The target is the bacterial small ribosomal subunit protein uS7.

Target sequence: MPRKRVIARREVLPDPKYGSVQLAKFITILMLSGKKSLAERIIYGALGRVSEKANQDPMDVLEKALENVRPLVEVKSRRVGGATYQVPVEVRPERRSTLAMRWLVEAARKRSEKSMDLRLAGELLDAHEGKGTAVKKREDTHRMAEANKAFAHYRW

Starting minibinder sequence: SREERRRRYLRQFRELREQMRAVRRRRAAGGSAEADEEAAEILRRLNRLVLSMSPEEFREAMRAAQ

The two are predicted to dock like this:
């Protein structure tokens, strides 16, 4: 039985509007239940709103927002000696972008604006300015990693 | 008060470190699944404490715990 785990990695074609492979990946992460055309409408609507509000190229706003959300380190659960504990690890470059996109989508879904395109636009604008729930998630993740690293002196 | 809250965070942080030191000594003396589980619980409590702090409170706690 074929596994579906690598579809996104095997063929990530550029998005049809901006010709961006990065945006195509973001669309994939935004999708629920495989509804790509819905995800495209949401993200293109969000980018249009972002462009209007920031008076900038929306792809420049998106890149800055992603950079502000990309984590450098995270904490992973590990099972050692029958116990589960948290271990700080450096995040691989490709996973940094994936986490940033995921956190932006998750943060947008919790916002109060009327539609998802407005929610995503608001989150992208906040992240572009270095604020918002996704940026806070990055900050929290880094602080947890730093604290766990400090406790590593006590090996277990 | 802000100062009272800060003292509480520092006390909790130091308590978690002392608890980890104790667990580490028990593991070195004979190791057990109970000691490993205690260490994991201490780290979970550390994570909750860190998430309850502001960035400024966290930096102060980490500096003071040196």
């Amino acid at each position: 039985m074929p596994r579906k785990r690598v579809i996104a990695r095997r063929e990530v074609l550029p998005d049809p509007k901006y010709g961006s492979v990065q945006l195509a990946k973001f669309i994939t992460i935004l999708m629920l239940s495989g509804k790509k055309s819905l995800a495209e409408r949401i993200i293109y609507g969000a980018l249009g709103r972002v462009s209007e509000k920031a008076n900038q190229d929306p792809m420049d706003v998106l890149e800055k927002a992603l950079e502000n959300v990309r984590p450098l380190v995270e904490v992973k659960s590990r099972r050692v000696g029958g116990a589960t504990y948290q271990v700080p690890v450096e995040v691989r470059p490709e996973r940094r972008s994936t986490l940033a996109m995921r956190w932006l989508v998750e943060a947008a879904r919790k916002r109060s604006e009327k539609s998802m395109d407005l929610r995503l636009a608001g989150e992208l604008l906040d992240a572009h300015e270095g604020k918002g729930t996704a940026v806070k998630k990055r900050e929290d993740t880094h602080r947890m990693a730093e604290a766990n690293k400090a406790f590593a002196h006590y090996r277990w | 008060s802000r100062e009272e809250r800060r003292r509480r965070y520092l006390r909790q942080f130091r308590e978690l470190r002392e608890q980890m030191r104790a667990v580490r000594r028990r593991r070195a003396a004979g190791g057990s699944a109970e000691a490993d589980e205690e260490a994991a619980e201490i780290l979970r409590r550390l994570n909750r404490l860190v998430l309850s702090m502001s960035p400024e409170e966290f930096r102060e706690a980490m500096r003071a715990a040196q």

All structures and effects described here are predictions from a structural model, and none has been verified by measurement.

## Variant 1: I42V

The predicted effect of I42V on binding is neutral. I42, in binder helix 2, only grazes target F151, and the smaller valine does the same, so the missing methyl group seems to matter little. Elsewhere, binder R17 loses its hydrogen bond to target Y154 at no evident cost. The starting design remains the running best.

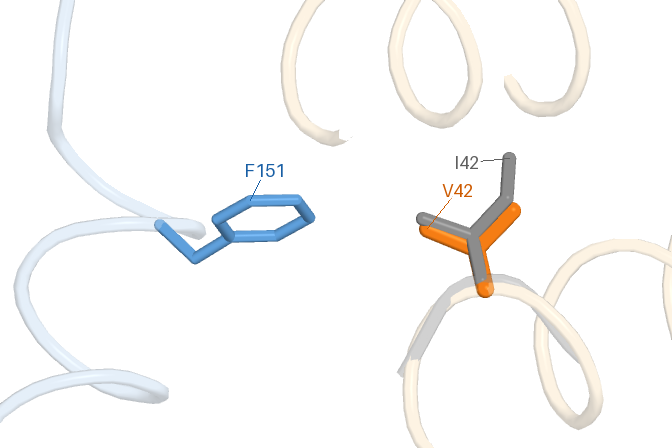
I42V beside target F151, with the old side chain in gray, the new one in orange and target residues in blue. Each close-up shows one of several predicted models, with close polar atoms joined by dashes; a bond that most other predictions lack is treated as absent in the text.

## Variant 2: L46F

Carrying L46F, the binder is predicted to bind less well than the running best. L46, in helix 2, rests against target A147 and F151; phenylalanine keeps both and also reaches W156. Binder R27, V50 and M53 gain contacts too, but binder L16 leaves target F151, and the bond from R17 to target Y154 again disappears. The larger ring may disturb how the binder fits around F151. Leucine stays.

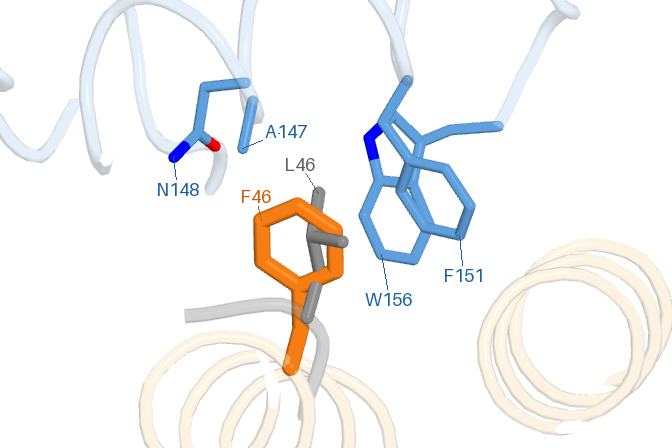
L46F with target A147, N148, F151 and W156.

## Variant 3: M20F

With M20F, binding is expected to increase relative to the running best. M20, in helix 1, lies against target F151, and phenylalanine holds that contact while adding W156. A flat, rigid ring plausibly suits these aromatic neighbors better than a flexible methionine does. Binder R17 loses its hydrogen bond to target Y154 here as well, so that bond appears dispensable. M20F is carried forward.

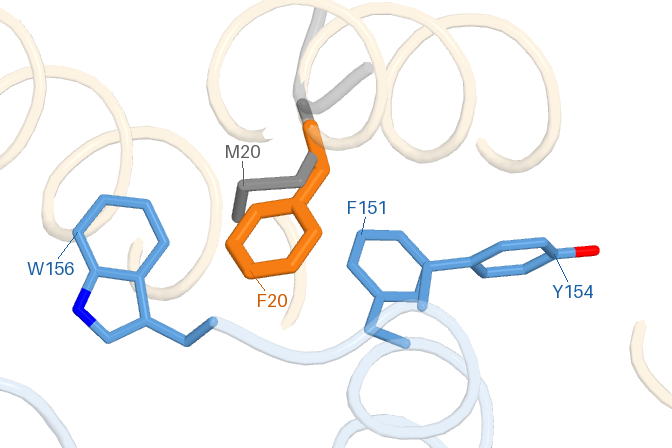
M20F with target F151, Y154 and W156.

## Variant 4: D36F/E37D/F58M

The computed effect of D36F/E37D/F58M is strongly unfavorable for binding. Beforehand, in helix 2, the backbone of D36 hydrogen-bonds to target Y85 and E37 brushes target A83, while F58 in helix 3 leans on target R143 and E146. The variant cannot be placed reliably on the target, leaving no new contacts to read. Losing the F58 ring is one possible cause, but the substitutions cannot be separated, and none is kept.

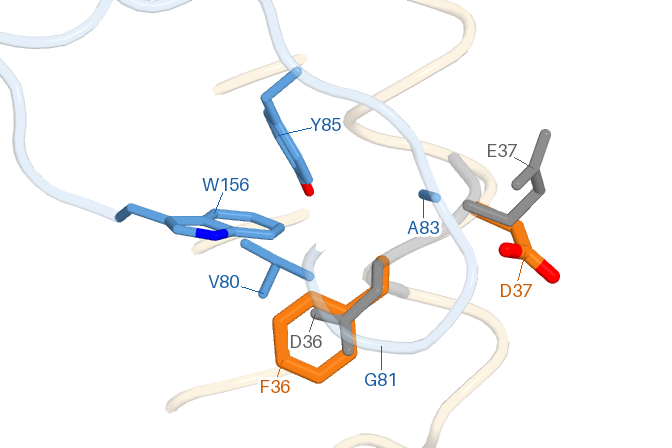
D36F and E37D with target V80, G81, A83, Y85 and W156.

## Variant 5: R17Y

Carrying R17Y, the binder is greatly impaired in predicted binding. R17, in helix 1, touches target F151, and tyrosine adds Y154. However, the whole binder settles differently: A40 leaves target Y85, M62 leaves target E146, and V50 exchanges target M144 for A147. Accommodating a stiff ring here seems to cost contacts across the interface. R17Y is dropped.

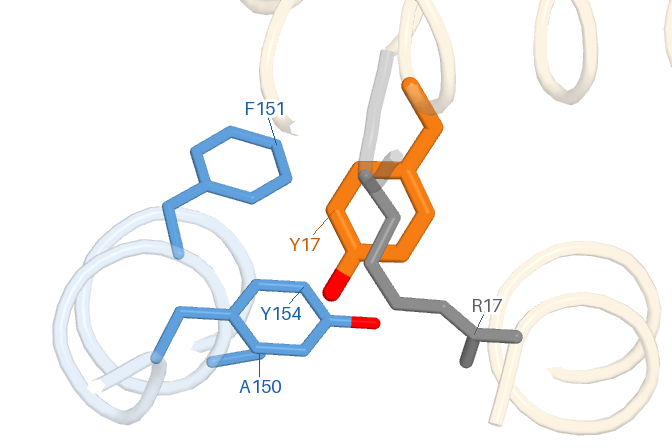
R17Y with target A150, F151 and Y154.

## Variant 6: R21Y/M62L

With R21Y/M62L, binding is expected to fall below that of the running best. R21, in helix 1, has no consistent partner at this stage, whereas tyrosine meets target F151, Y154 and W156 and hydrogen-bonds to the F151 backbone. In helix 3, leucine at 62 touches target E146 just as methionine does. These contacts do not explain the decline, and the pair is set aside.

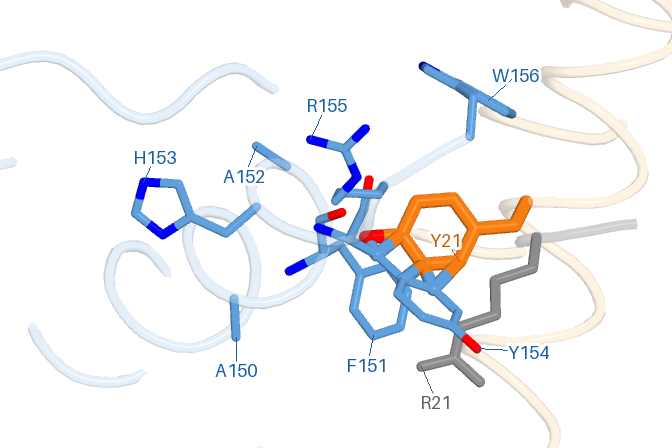
R21Y with the target stretch from A150 to W156, including F151 and Y154.

## Variant 7: R21K

R21K is predicted to be neutral for binding. Unlike the arginine, the lysine settles against target Y154. It preserves the positive charge, and its methylene groups can lie along an aromatic ring, but this contact brings no clear benefit. The M20F design remains the running best.

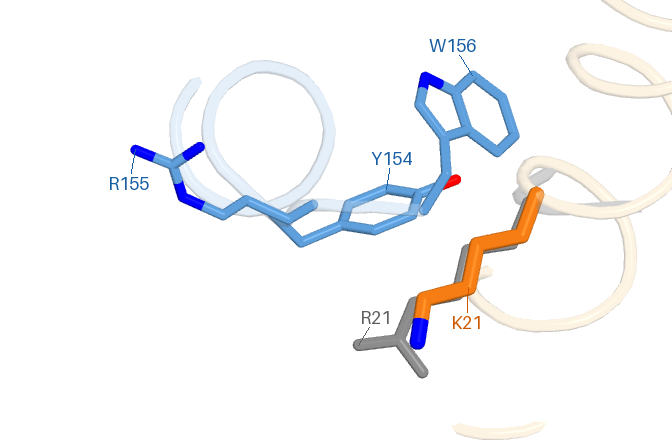
R21K with target Y154, R155 and W156.

## Variant 8: R24V/A40L/R44Q

Carrying R24V/A40L/R44Q, the binder has weaker predicted binding than the running best. R24, in helix 1, hydrogen-bonds to the backbone of target Y154 and W156 and lies along R155 and W156. Valine, short and nonpolar, touches only Y154.

In helix 2, position 40 trades its contact with target Y85 for a faint one with T84, position 44 loses its own faint contact with T84, and L43 comes away from Y85. The lost R24 hydrogen bonds are a plausible cause, though not an isolated one. The variant is discarded.

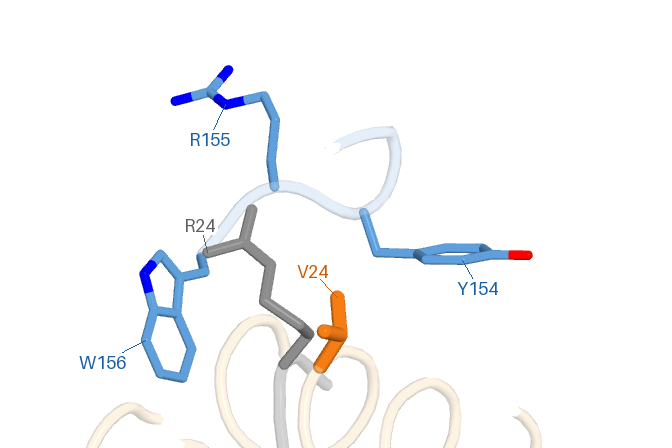
R24V with target Y154, R155 and W156.

## Variant 9: R21K/F58L

For R21K/F58L, binding is expected to decrease sharply. The model finds no dependable arrangement of the complex. Since R21K alone is neutral on the same design, the evidence points to F58L. The phenylalanine ring in helix 3 covers target R143 and E146, whose long side chains offer a broad surface that leucine probably cannot span. This agrees with the result for the variant containing F58M, and F58 stays.

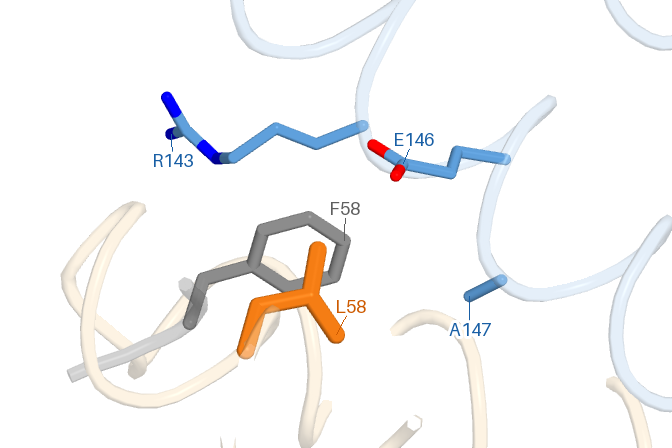
F58L with target R143, E146 and A147.

## Variant 10: F13V/A40S/M62N

The predicted effect of F13V/A40S/M62N on binding is strongly unfavorable. The original residues each contact the target from a different helix: F13 meets F151, A40 meets Y85 and M62 meets E146. After substitution, the binder's position is too uncertain to assign contacts. Each replacement is smaller or more polar, so a general loss of nonpolar surface is a reasonable inference. None is retained.

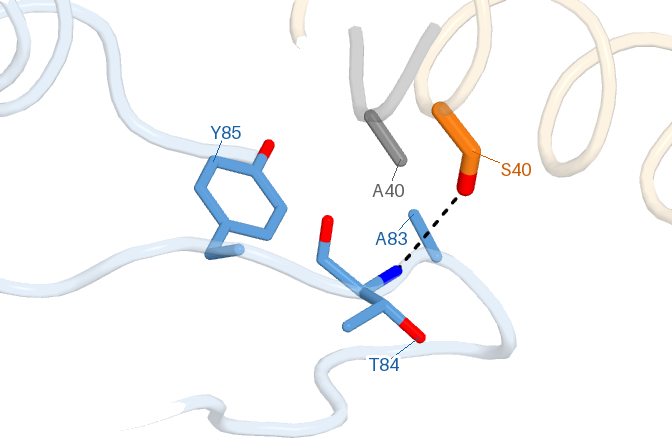
A40S with target A83, T84 and Y85.

## Variant 11: R17Q/D36E/R44Q

Carrying R17Q/D36E/R44Q, the binder is improved in predicted binding. Glutamine at 17 keeps the contact with target F151. Position 36 gives up its backbone hydrogen bond to target Y85 and only skims V80. The clearest gain is at 44 in helix 2, where arginine merely brushes target T84 but glutamine lies against Y85 and Q86 and hydrogen-bonds to the Q86 backbone.

A neutral amide is well suited to the exposed backbone of a strand. Still, Q44 makes no such contacts in variant 8, so the benefit belongs to the combination. All three substitutions enter the running best.

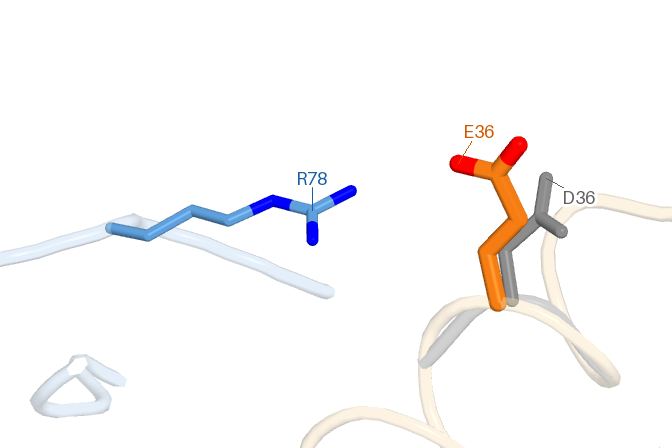
D36E with target R78, the old binder overlaid on the new pose.

## Variant 12: E36S/L46F

With E36S/L46F, binding is expected to drop far below that of the running best. E36 has only a marginal contact with target V80, while L46 sits against target A147, N148 and F151. The variant yields no trustworthy pose. L46F is already unfavorable alone in variant 2, which suggests that the ring fits poorly here, although E36S may contribute. Both are rejected.

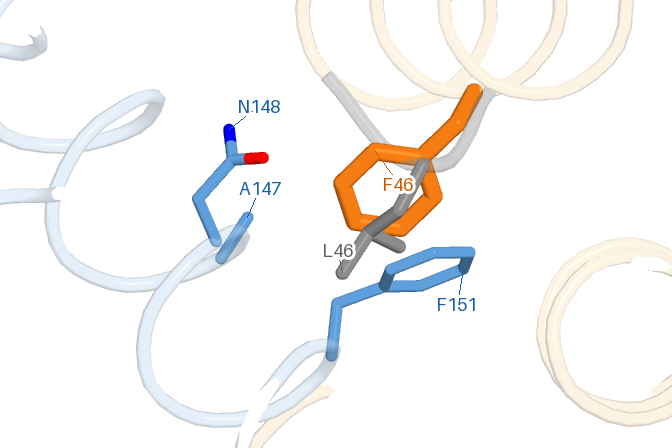
L46F with target A147, N148 and F151.

## Variant 13: F13M/E41R/R59P

F13M/E41R/R59P is computed to be unfavorable for binding. Methionine at 13 scarcely reaches target F151, which the phenylalanine contacts properly. Position 41 in helix 2 moves from target Y85 to A83, and proline at 59 removes a salt bridge to target E146. Proline also lacks a backbone NH and may strain helix 3. Any of these could outweigh the contact that binder Q44 gains with target T84. The running best is unchanged.

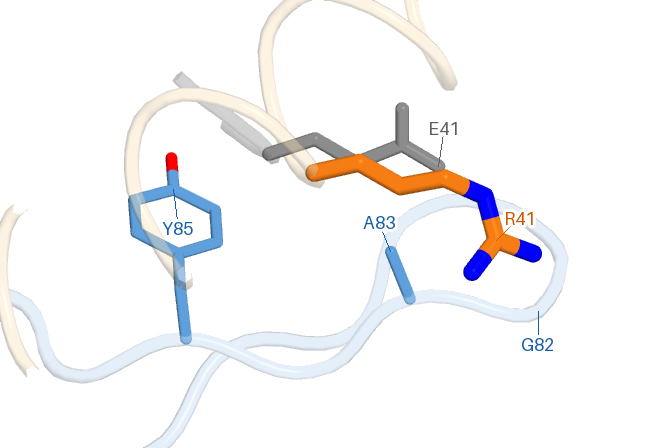
E41R with target G82, A83 and Y85.

## Variant 14: E41N/M62L

Carrying E41N/M62L, the binder is predicted to be impaired in binding. The shorter asparagine at 41 loses target Y85 and only grazes A83. Leucine at 62 keeps target E146 but loses A147, and binder R27 parts from target W156. Both positions may need more reach than these replacements provide. M62L now appears in two unfavorable variants, though never alone. Neither substitution is kept.

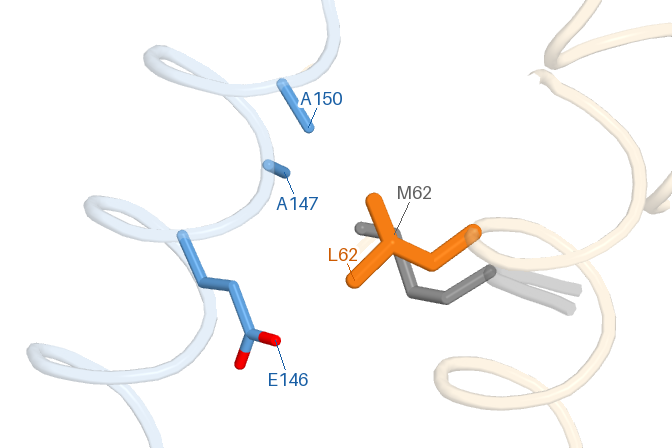
M62L with target E146, A147 and A150.

## Variant 15: F20Y/L51W/R59I

For F20Y/L51W/R59I, a large decrease in binding is expected. In the running best, binder F20 contacts target F151 and A152, L51 in helix 2 contacts target D140, and R59 pairs with target E146. No credible complex emerges for the variant. A hydroxyl in a nonpolar contact, a bulky indole against the target helix and a lost salt bridge are all possible causes. The variant is dropped.

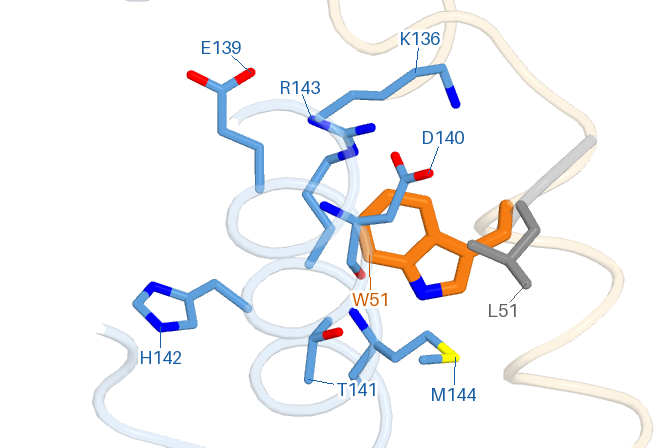
L51W with target K136 and E139 through M144, the variant overlaid on the earlier design's pose.

## Variant 16: E36Q/N47Y/P55W

The predicted effect of E36Q/N47Y/P55W is unfavorable for binding. N47, in helix 2, touches target M144 and hydrogen-bonds to both N148 and the Q86 backbone, linking a target helix and strand. Tyrosine keeps the M144 and N148 interactions but only rests against Q86. Q36 and, in helix 3, W55 make fuller contact than their predecessors with target V80 and R143, respectively.

Binder V50 and L51 rearrange around target R143, while binder F20 loses target A152 and binder E37 loses target G81. The added bulk may not compensate for the missing backbone bond. Nothing is carried forward.

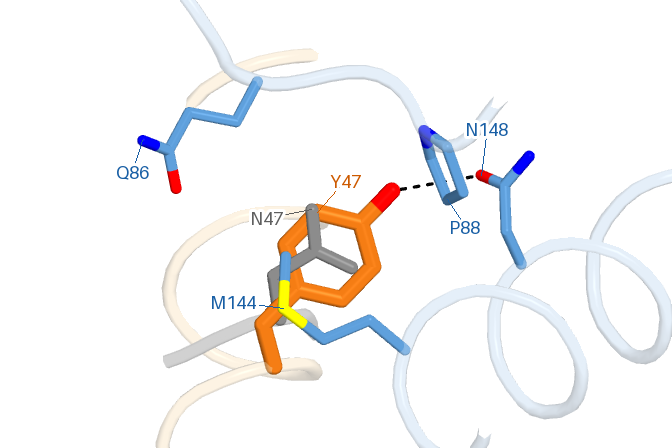
N47Y with target Q86, P88, M144 and N148.

## Variant 17: F13W/R21K

Carrying F13W/R21K, the binder is predicted to bind better than the running best. Tryptophan at 13, in helix 1, retains target F151 and extends to A147, while K21 lies against target Y154 and W156, where arginine has no lasting contact. Binder Q17, R24 and M62 gain target Y154, W156 and A150, respectively; binder F20, R27 and M62 lose target A152, W156 and A147.

The larger indole probably covers this nonpolar patch more fully. It is the likelier contributor, as R21K alone is neutral, albeit on an earlier design. Both substitutions are kept.

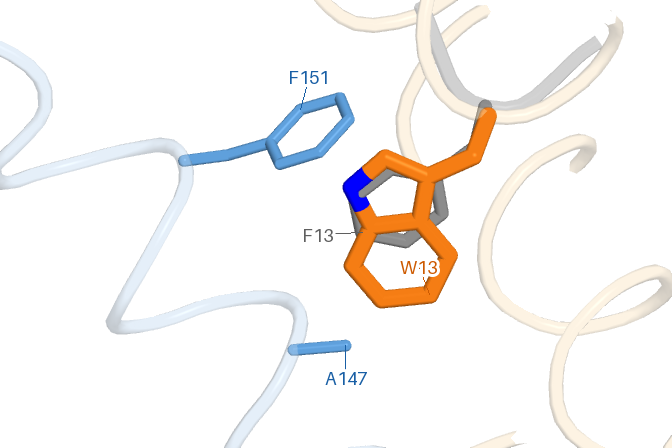
F13W with target A147 and F151.

## Variant 18: E37R/A40L/M62Y

With E37R/A40L/M62Y, binding is expected to increase relative to the running best. R37 keeps target V80 but loses G81. L40 meets target V80 and Y85, as alanine does, and Y62 meets target E146 and A150, as methionine does. Elsewhere, binder E36 forms a salt bridge with target R78, and binder F58 loses target A147.

The larger side chains at 40 and 62 may fill their sites more completely, and the salt bridge may help. No single substitution can be credited, particularly since A40L also appears in the unfavorable variant 8. All three are carried forward.

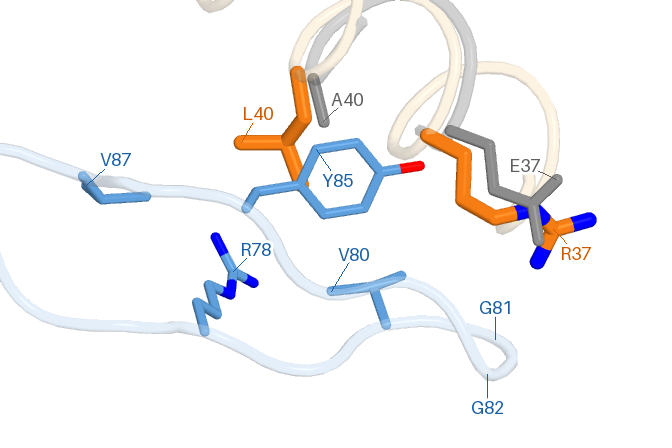
E37R and A40L with target R78, V80, G81, G82, Y85 and V87.

## Variant 19: F20L

The computed effect of F20L is strongly unfavorable for binding. F20 sits against target F151, and with leucine in its place the model can no longer position the binder with confidence. Hydrophobicity alone is evidently insufficient. Leucine has neither the flat face of phenylalanine nor the unbranched reach of the original methionine, which may explain the result. F20 stays.

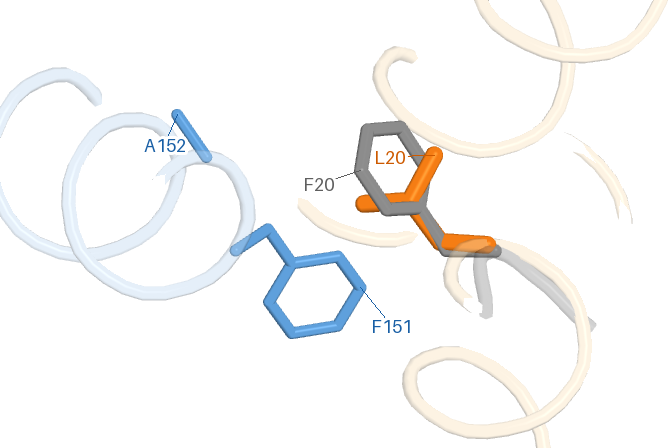
F20L with target F151 and A152, the variant overlaid on the earlier design's pose.

## The final design

The best design overall is variant 18, which differs from the start by F13W/R17Q/M20F/R21K/D36E/E37R/A40L/R44Q/M62Y. Its interface is modelled with confidence, and its predicted binding is far better than that of the starting design.

Final sequence: SREERRRRYLRQWRELQEQFKAVRRRRAAGGSAEAEREALEILQRLNRLVLSMSPEEFREAYRAAQ

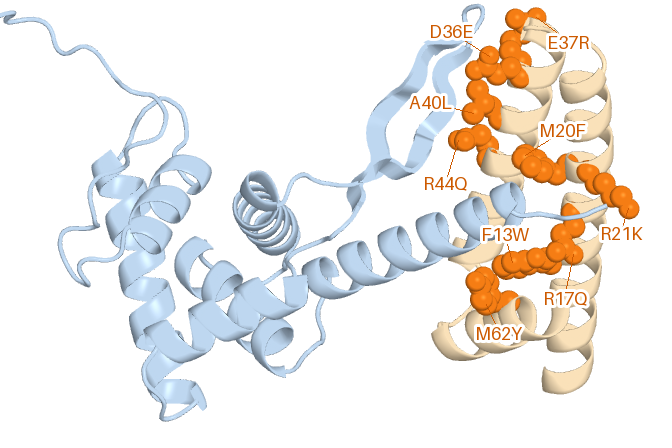
The whole final complex, with the target in pale blue, the binder in pale orange and the side chains that differ from the start as orange spheres.

## What the predictions favor against uS7

The predictions favor a nonpolar cluster around target F151, formed by binder W13, L16, F20, L43 and L46. Phenylalanine at 20 has the most direct support, and a large aromatic residue appears to suit 13. Flexible polar side chains at 17, 21 and 25 lie along target Y154 and W156.

On the target strands, the favored arrangement has binder E36 paired with R78, binder R37 and L40 against V80, and binder L40 and E41 against Y85. Amides at binder 44 and 47 bond to the target Q86 backbone, with N47 also reaching target N148.

Along the target helix, binder V50, L51 and P55 supply nonpolar contacts to D140, R143 and M144. Rings at binder 58 and 62 and a positive charge at 59 surround target E146. Many of these preferences come from combined substitutions and remain tentative.

The clearest things to avoid are leucine at 20 or 58, tyrosine at 17 and phenylalanine at 46. Variants that shrink 13 or 24, put leucine or asparagine at 62, or remove the R59 salt bridge also have weaker predicted binding, though always alongside other changes. Extra contacts are not sufficient by themselves: the predictions favor added bulk where the rest of the interface can accommodate it.